Engineer: The target is a helix-turn-helix protein from Eubacteriales, possibly just one domain of it.

Target sequence: MLDYIVIGSRIRKFRQERGITQEDLAFQVNTSTAYISNIERGIKKPSLQKLAEIADVLHVTVNDFIYISPSTANPNFDRDLQYMISMCTPEKQRKITKNIAEIIKMFLSE

Starting nanobody, numbered sequentially along the chain: QVQLVESGGGLVQAEGSLRLSCLVSGDGVVLLIPGWYRQAPGKQREFVARINSYDNIKYADSVRGRFTISKDNSKKTLYLQMGSLQPEDTAVYYCRLVYRGPYWGQGTQVTVSS

Predicted complex (target, then binder):
Amino acid sequence: MLDYIVIGSRIRKFRQERGITQEDLAFQVNTSTAYISNIERGIKKPSLQKLAEIADVLHVTVNDFIYISPSTANPNFDRDLQYMISMCTPEKQRKITKNIAEIIKMFLSE
Amino acid sequence: QVQLVESGGGLVQAEGSLRLSCLVSGDGVVLLIPGWYRQAPGKQREFVARINSYDNIKYADSVRGRFTISKDNSKKTLYLQMGSLQPEDTAVYYCRLVYRGPYWGQGTQVTVSS
């Protein structure tokens, strides 16, 4: 089930982090500023096509708006971790993966 | 590092024409929401024209019918064709780009003499 209040708040968060105004976003996706405002407040339920257009402007994916992780302490952890790892060289990625496995093994043995 | 450099400004007689260019540079930059703004001495910066990536265009009422915005995505260049220029069009003209945040050029002076 989609939670449009969560979707709207994520759109607002990504937009604000990028310094993009509601007017800029509305102009790019060929809609009104009021419609963007209503989406961000969870009042309007945008189509998948409109979500994809918004995601493109904000350089995120539709999944970044709609995915709800199963019970975790940080619901954005998977995305944040993948982003940070993607900025590393392949050699460092392998080293990071090895170290993470060792850390997880430690906590599993407790 | 996104940079915007305007060119094509200068002195022109009333009813004349000028074409402004804005060259956008930077790794991976895309002309997402480029536009033109202007600032006359002692006034606030005002909107002139903008174009989105679907080629939908907005103009300020004061320039509609006289100015034409266009872009060349392959050259990463924004243009403003200004016709029927009047002394009140005298201003510093700035290009603006929204790409992962707003960016501004340093501006180019346009002076229209009577």

Analyst: All structures and binding outcomes here are computed predictions, not measurements.

Engineer: What does the first step, L32K+S53T+Y54I in the binder, do?

Analyst: It brings a large predicted loss, with no reliable binding pose. In the starting design, Leu32 in CDR1 rests against target Gln28 and Val57. In CDR2, Ser53 hydrogen-bonds to Gln28, and Tyr54 grazes the target. Charge in place of leucine may be costly, but no substitution is isolated.

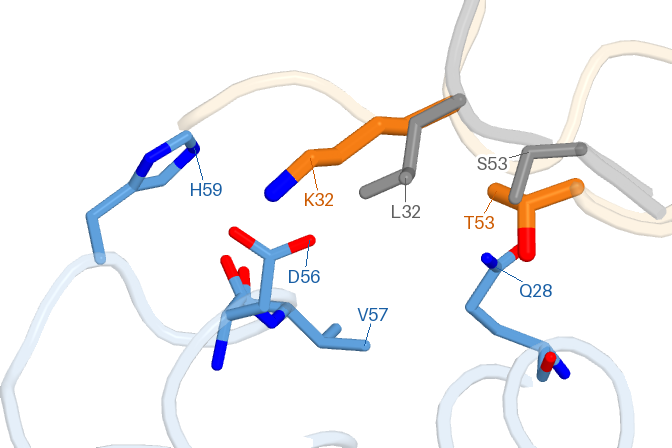
L32K+S53T overlaid on the earlier pose near target Gln28, Asp56, Val57 and His59, with old side chains gray, new ones orange and target residues blue. Each close-up shows one of several predicted models, with close polar atoms joined by dashes; the text goes by what most predictions agree on, which may be fewer bonds.

Engineer: And Y54N alone?

Analyst: Predicted binding is reduced, and the pose becomes uncertain. Tyr54 only brushes target Gln28, Asn30 and Glu53, so its contacts hardly explain the loss.

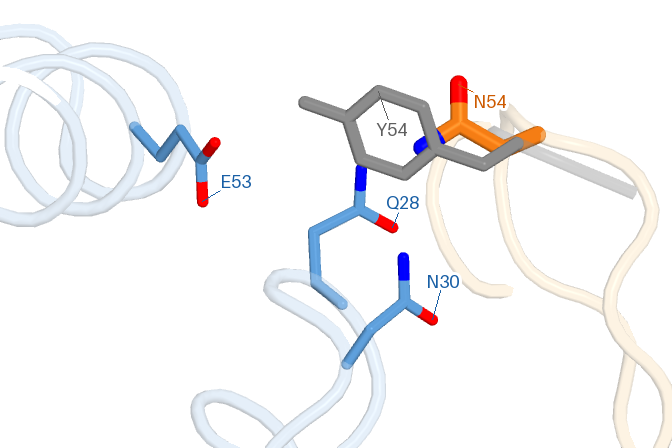
Y54N beside target Gln28, Asn30 and Glu53.

Engineer: What about S53N+Y54M+N56H?

Analyst: It scores far below the starting design, without a dependable pose. These CDR2 substitutions replace two hydrogen-bonding residues, Ser53 at target Gln28 and Asn56 at target Asn30. Larger side chains may not fit there, though their separate effects are unknown.

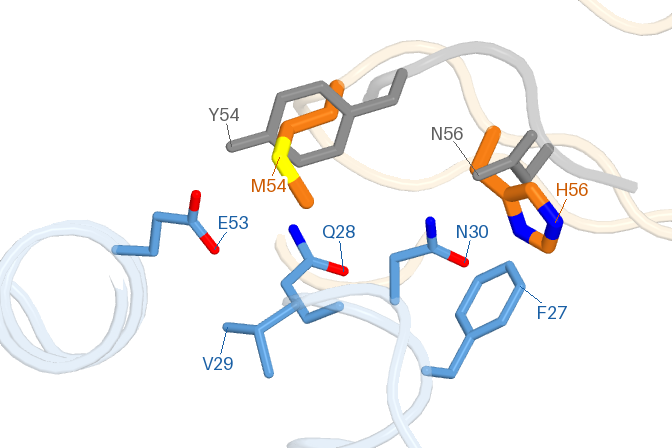
Y54M+N56H with target Phe27, Gln28, Val29, Asn30 and Glu53.

Engineer: How does N52Q fare?

Analyst: The predicted loss is large, and no trustworthy pose emerges. Asn52 in CDR2 lies against target Phe27 and Gln28, hydrogen-bonding to the Phe27 backbone and to Asn30. Glutamine keeps the amide, but its extra carbon probably puts it out of register.

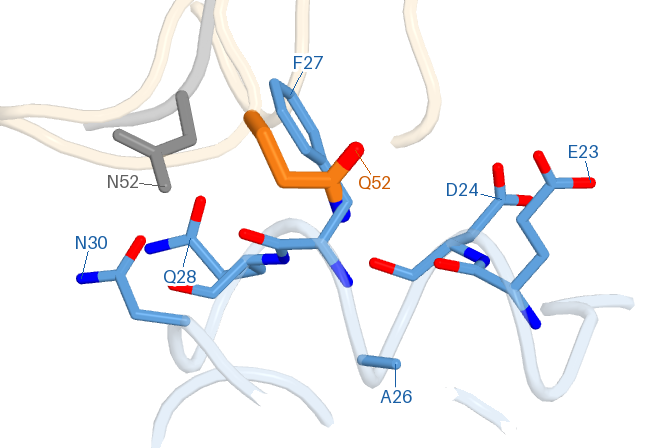
N52Q overlaid on the earlier pose, with target Glu23, Asp24, Ala26, Phe27, Gln28 and Asn30.

Engineer: And N52K?

Analyst: It underperforms badly in silico, again with no clear pose. Lysine is long and charged, and cannot both donate and accept hydrogen bonds as the compact amide can.

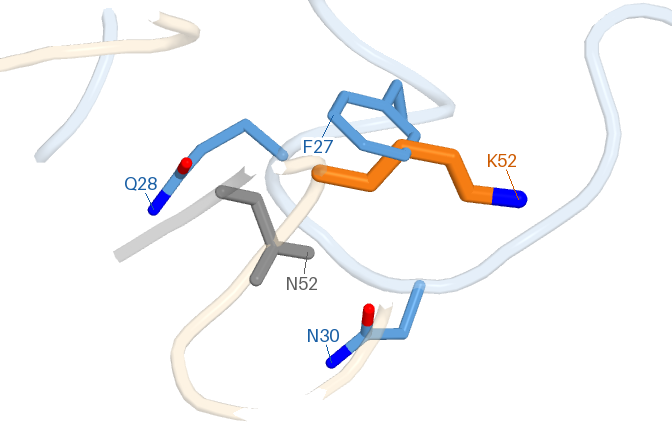
N52K overlaid on the earlier pose near target Phe27, Gln28 and Asn30.

Engineer: What happens with V30T+P34A+Y54H?

Analyst: Predicted binding is improved, making this the best design so far. Binder positions 30 and 34 in CDR1 have no stable target contact before or after, and His54 only skims target Gln28 and Asn30. Binder Arg50 even loses its salt bridge to target Asp24. The contacts don't explain the gain, and all three substitutions carry forward together.

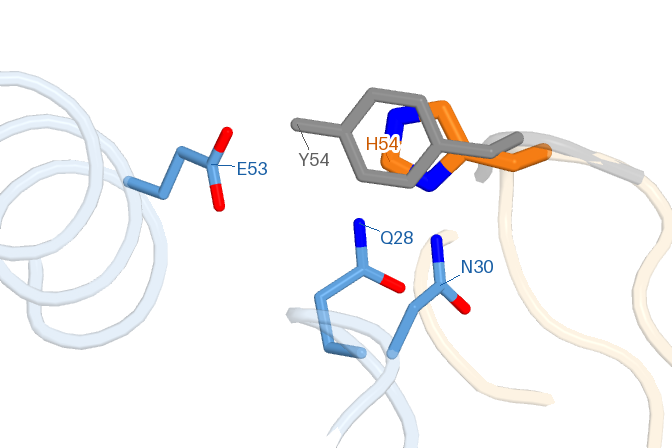
Y54H beside target Gln28, Asn30 and Glu53.

Engineer: What does D55G do on that background?

Analyst: Predicted binding is essentially unchanged. Neither aspartate nor glycine at this CDR2 position makes lasting contact with the target. Asp55 stays.

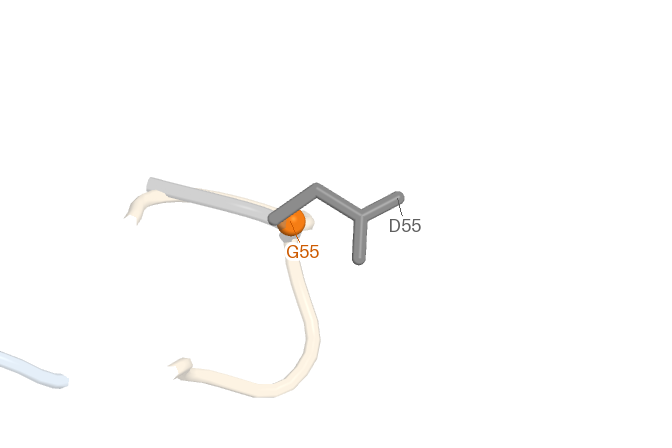
D55G, with no target residue close enough to be drawn.

Engineer: And R50Y+N56Y+R100Q?

Analyst: That is a large predicted loss, leaving the pose unresolved. In the best design so far, Arg50 in CDR2 leans on target Phe27, Asn56 hydrogen-bonds to target Asn30, and Arg100 in CDR3 touches and hydrogen-bonds to target His59. All three are replaced and two positive charges go, so no single cause stands out.

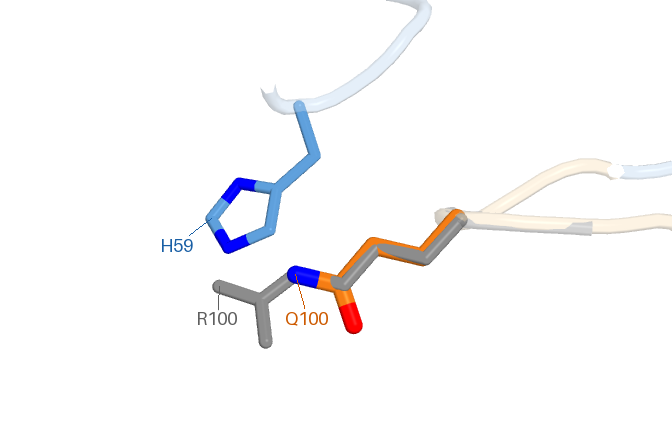
R100Q overlaid on the earlier pose beside target His59.

Engineer: How about N52H?

Analyst: It scores far below the best design so far and has no credible pose. Histidine can hydrogen-bond, but its ring is bulkier than asparagine's amide. With glutamine and lysine also disfavored, the site by target Phe27 and Asn30 seems to need asparagine's size and geometry.

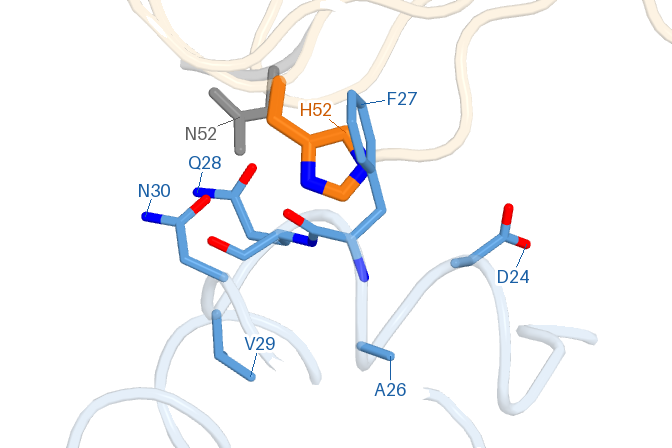
N52H overlaid on the earlier pose, with target Asp24, Ala26, Phe27, Gln28, Val29 and Asn30.

Engineer: What comes of I33V+R50N+N56D?

Analyst: Predicted binding is sharply reduced. In CDR1, Ile33 touches target Asp24, Phe27 and Gln28, whereas Val33 reaches only Phe27. Asn50 still meets Phe27, but Asp56 merely grazes it and lacks the hydrogen bond to target Asn30. The pose shifts, and binder Asn52 and Arg100 lose their hydrogen bonds to Asn30 and His59. Trading positive for negative charge may suit this acidic surface poorly.

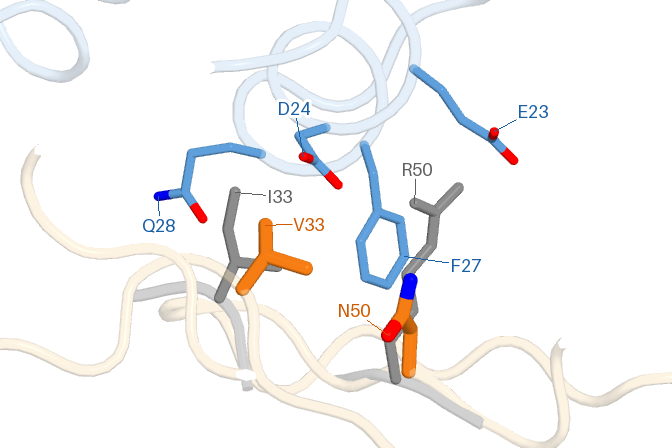
I33V+R50N with target Glu23, Asp24, Phe27 and Gln28.

Engineer: And I33V by itself?

Analyst: It gives a predicted gain and joins the best design so far. Val33 keeps target Phe27 and Gln28 but gives up Asp24, which Val98 in CDR3 now contacts. The shorter side chain may let the loops settle better. The previous step's loss therefore probably involves R50N, N56D or both.

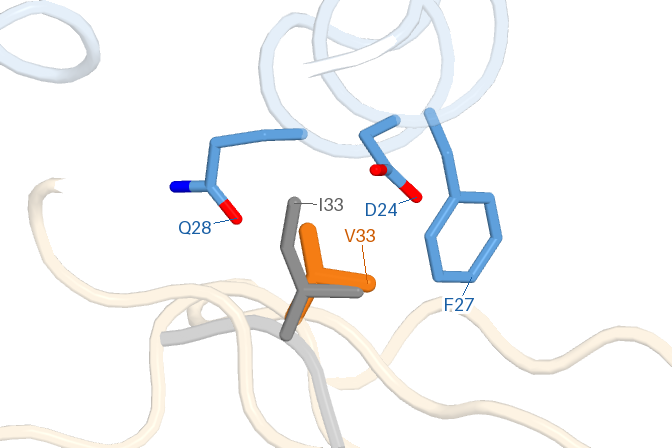
I33V beside target Asp24, Phe27 and Gln28.

Engineer: What does R50S do?

Analyst: It underperforms by a wide margin in silico, with no convincing pose. Binder Arg50 now lies along target Glu23 and Phe27 and forms a salt bridge with Glu23. Serine has neither the reach nor the charge, which likely matters for the tyrosine and asparagine variants too, since both are uncharged.

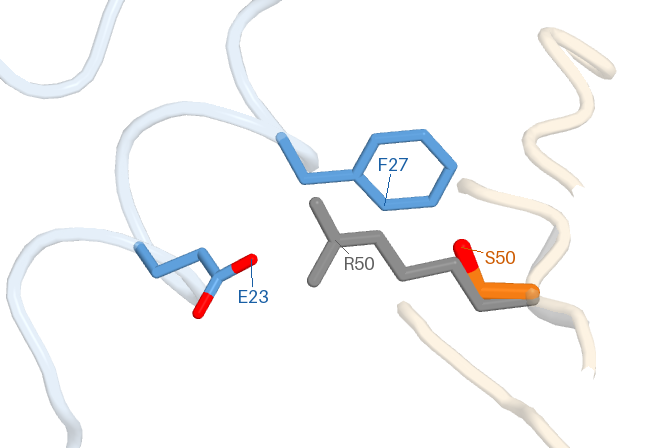
R50S overlaid on the earlier pose near target Glu23 and Phe27.

Engineer: And P102V?

Analyst: It outperforms the best design so far in silico and is kept. Pro102 in CDR3 sits against target Gly19, while Val102 meets Ile20 in the same loop, plausibly a better hydrophobic partner. Binder Leu32 also regains its contact with target Val57.

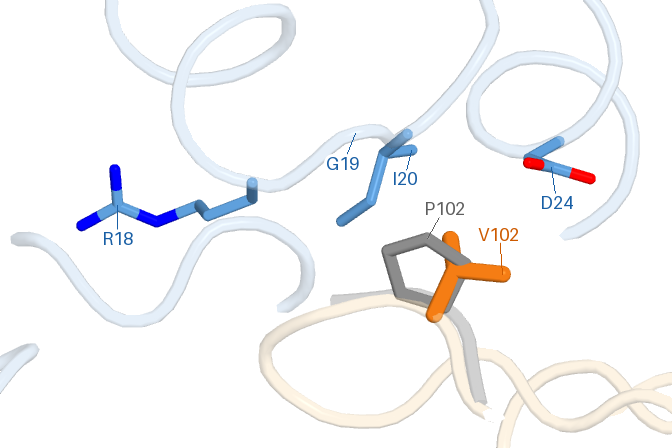
P102V with target Arg18, Gly19, Ile20 and Asp24, the old binder overlaid on the new pose.

Engineer: How does R100V compare?

Analyst: The predicted loss is large. Binder Arg100 rests on target His59, and valine keeps that contact while adding Tyr83, so the contacts don't account for it. Arginine's charge or length may matter.

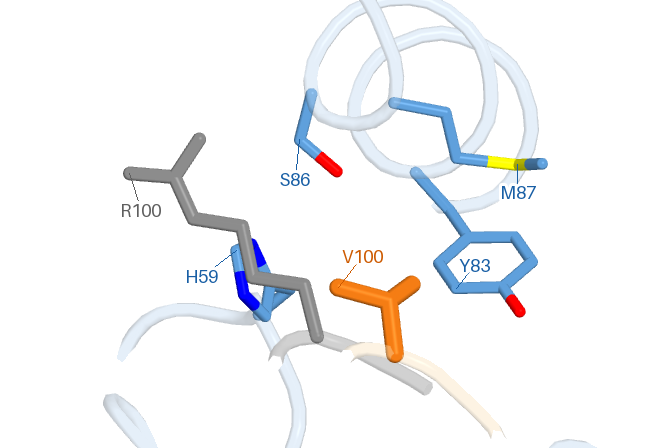
R100V with target His59, Tyr83, Ser86 and Met87.

Engineer: What about S53Y?

Analyst: Predicted binding is reduced. Binder Tyr53 keeps the backbone hydrogen bond to target Gln28 but loses the one from the serine side chain. A hydroxyl at the end of a ring is probably too far out to substitute.

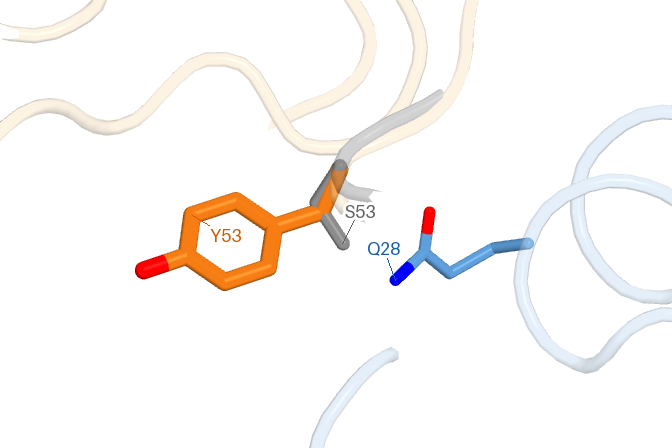
S53Y beside target Gln28.

Engineer: And R96K?

Analyst: It scores far below the best design so far. Lys96 in CDR3 keeps the salt bridge to target Asp24, yet binder Leu32 loses target Val57. Charge alone seems insufficient, and arginine's broad guanidinium group may help hold the binder's orientation.

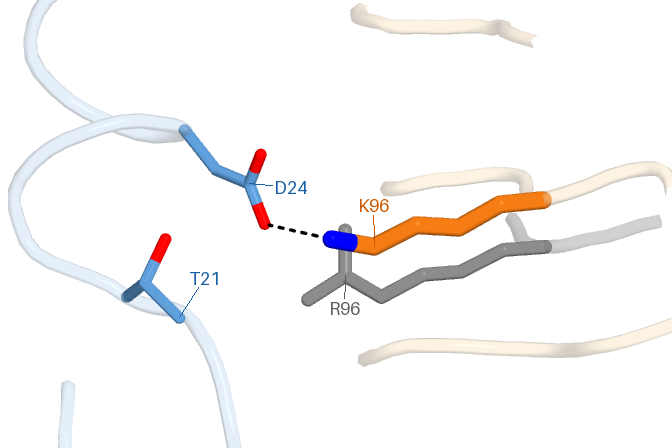
R96K beside target Thr21 and Asp24.

Engineer: Which design is best overall?

Analyst: The one carrying V30T+P34A+Y54H, I33V and P102V. It scores far above the starting design, with a confidently predicted interface.

Its sequence is: QVQLVESGGGLVQAEGSLRLSCLVSGDGVTLLVAGWYRQAPGKQREFVARINSHDNIKYADSVRGRFTISKDNSKKTLYLQMGSLQPEDTAVYYCRLVYRGVYWGQGTQVTVSS

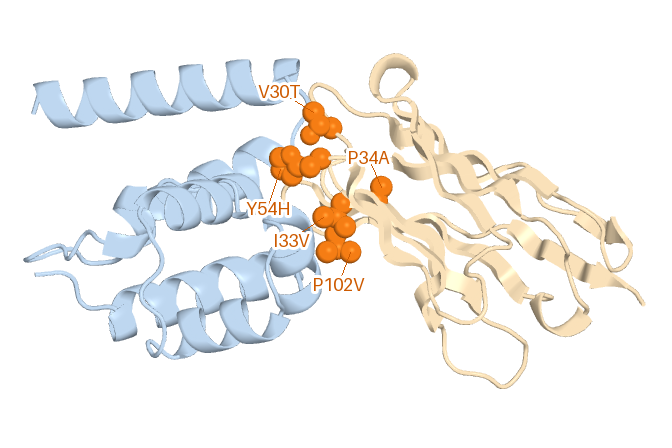
The whole final complex, target pale blue and binder pale orange, with side chains that differ from the start as orange spheres.

Engineer: So what does this target want from a binder?

Analyst: The predictions favor a close fit around the target helix bearing Glu23, Asp24, Phe27 and Gln28. Its acids pair with positive binder residues: Arg50 and Lys58 at Glu23, and Arg96 at Asp24. Short polar side chains supply the hydrogen bonds, with Asn52 at the Phe27 backbone and Asn30, Ser53 at Gln28, and Asn56 at Asn30.

Modest hydrophobic residues complete the modelled interface: binder Leu32 on Gln28 and Val57, Val33 on Phe27 and Gln28, and Val98 and Val102 on Ile20. Binder Arg100 covers target His59.

The predictions argue against enlarging binder positions 52 or 53, and against replacing the arginines at 50, 96 or 100, even when the new residue keeps a salt bridge or adds a contact.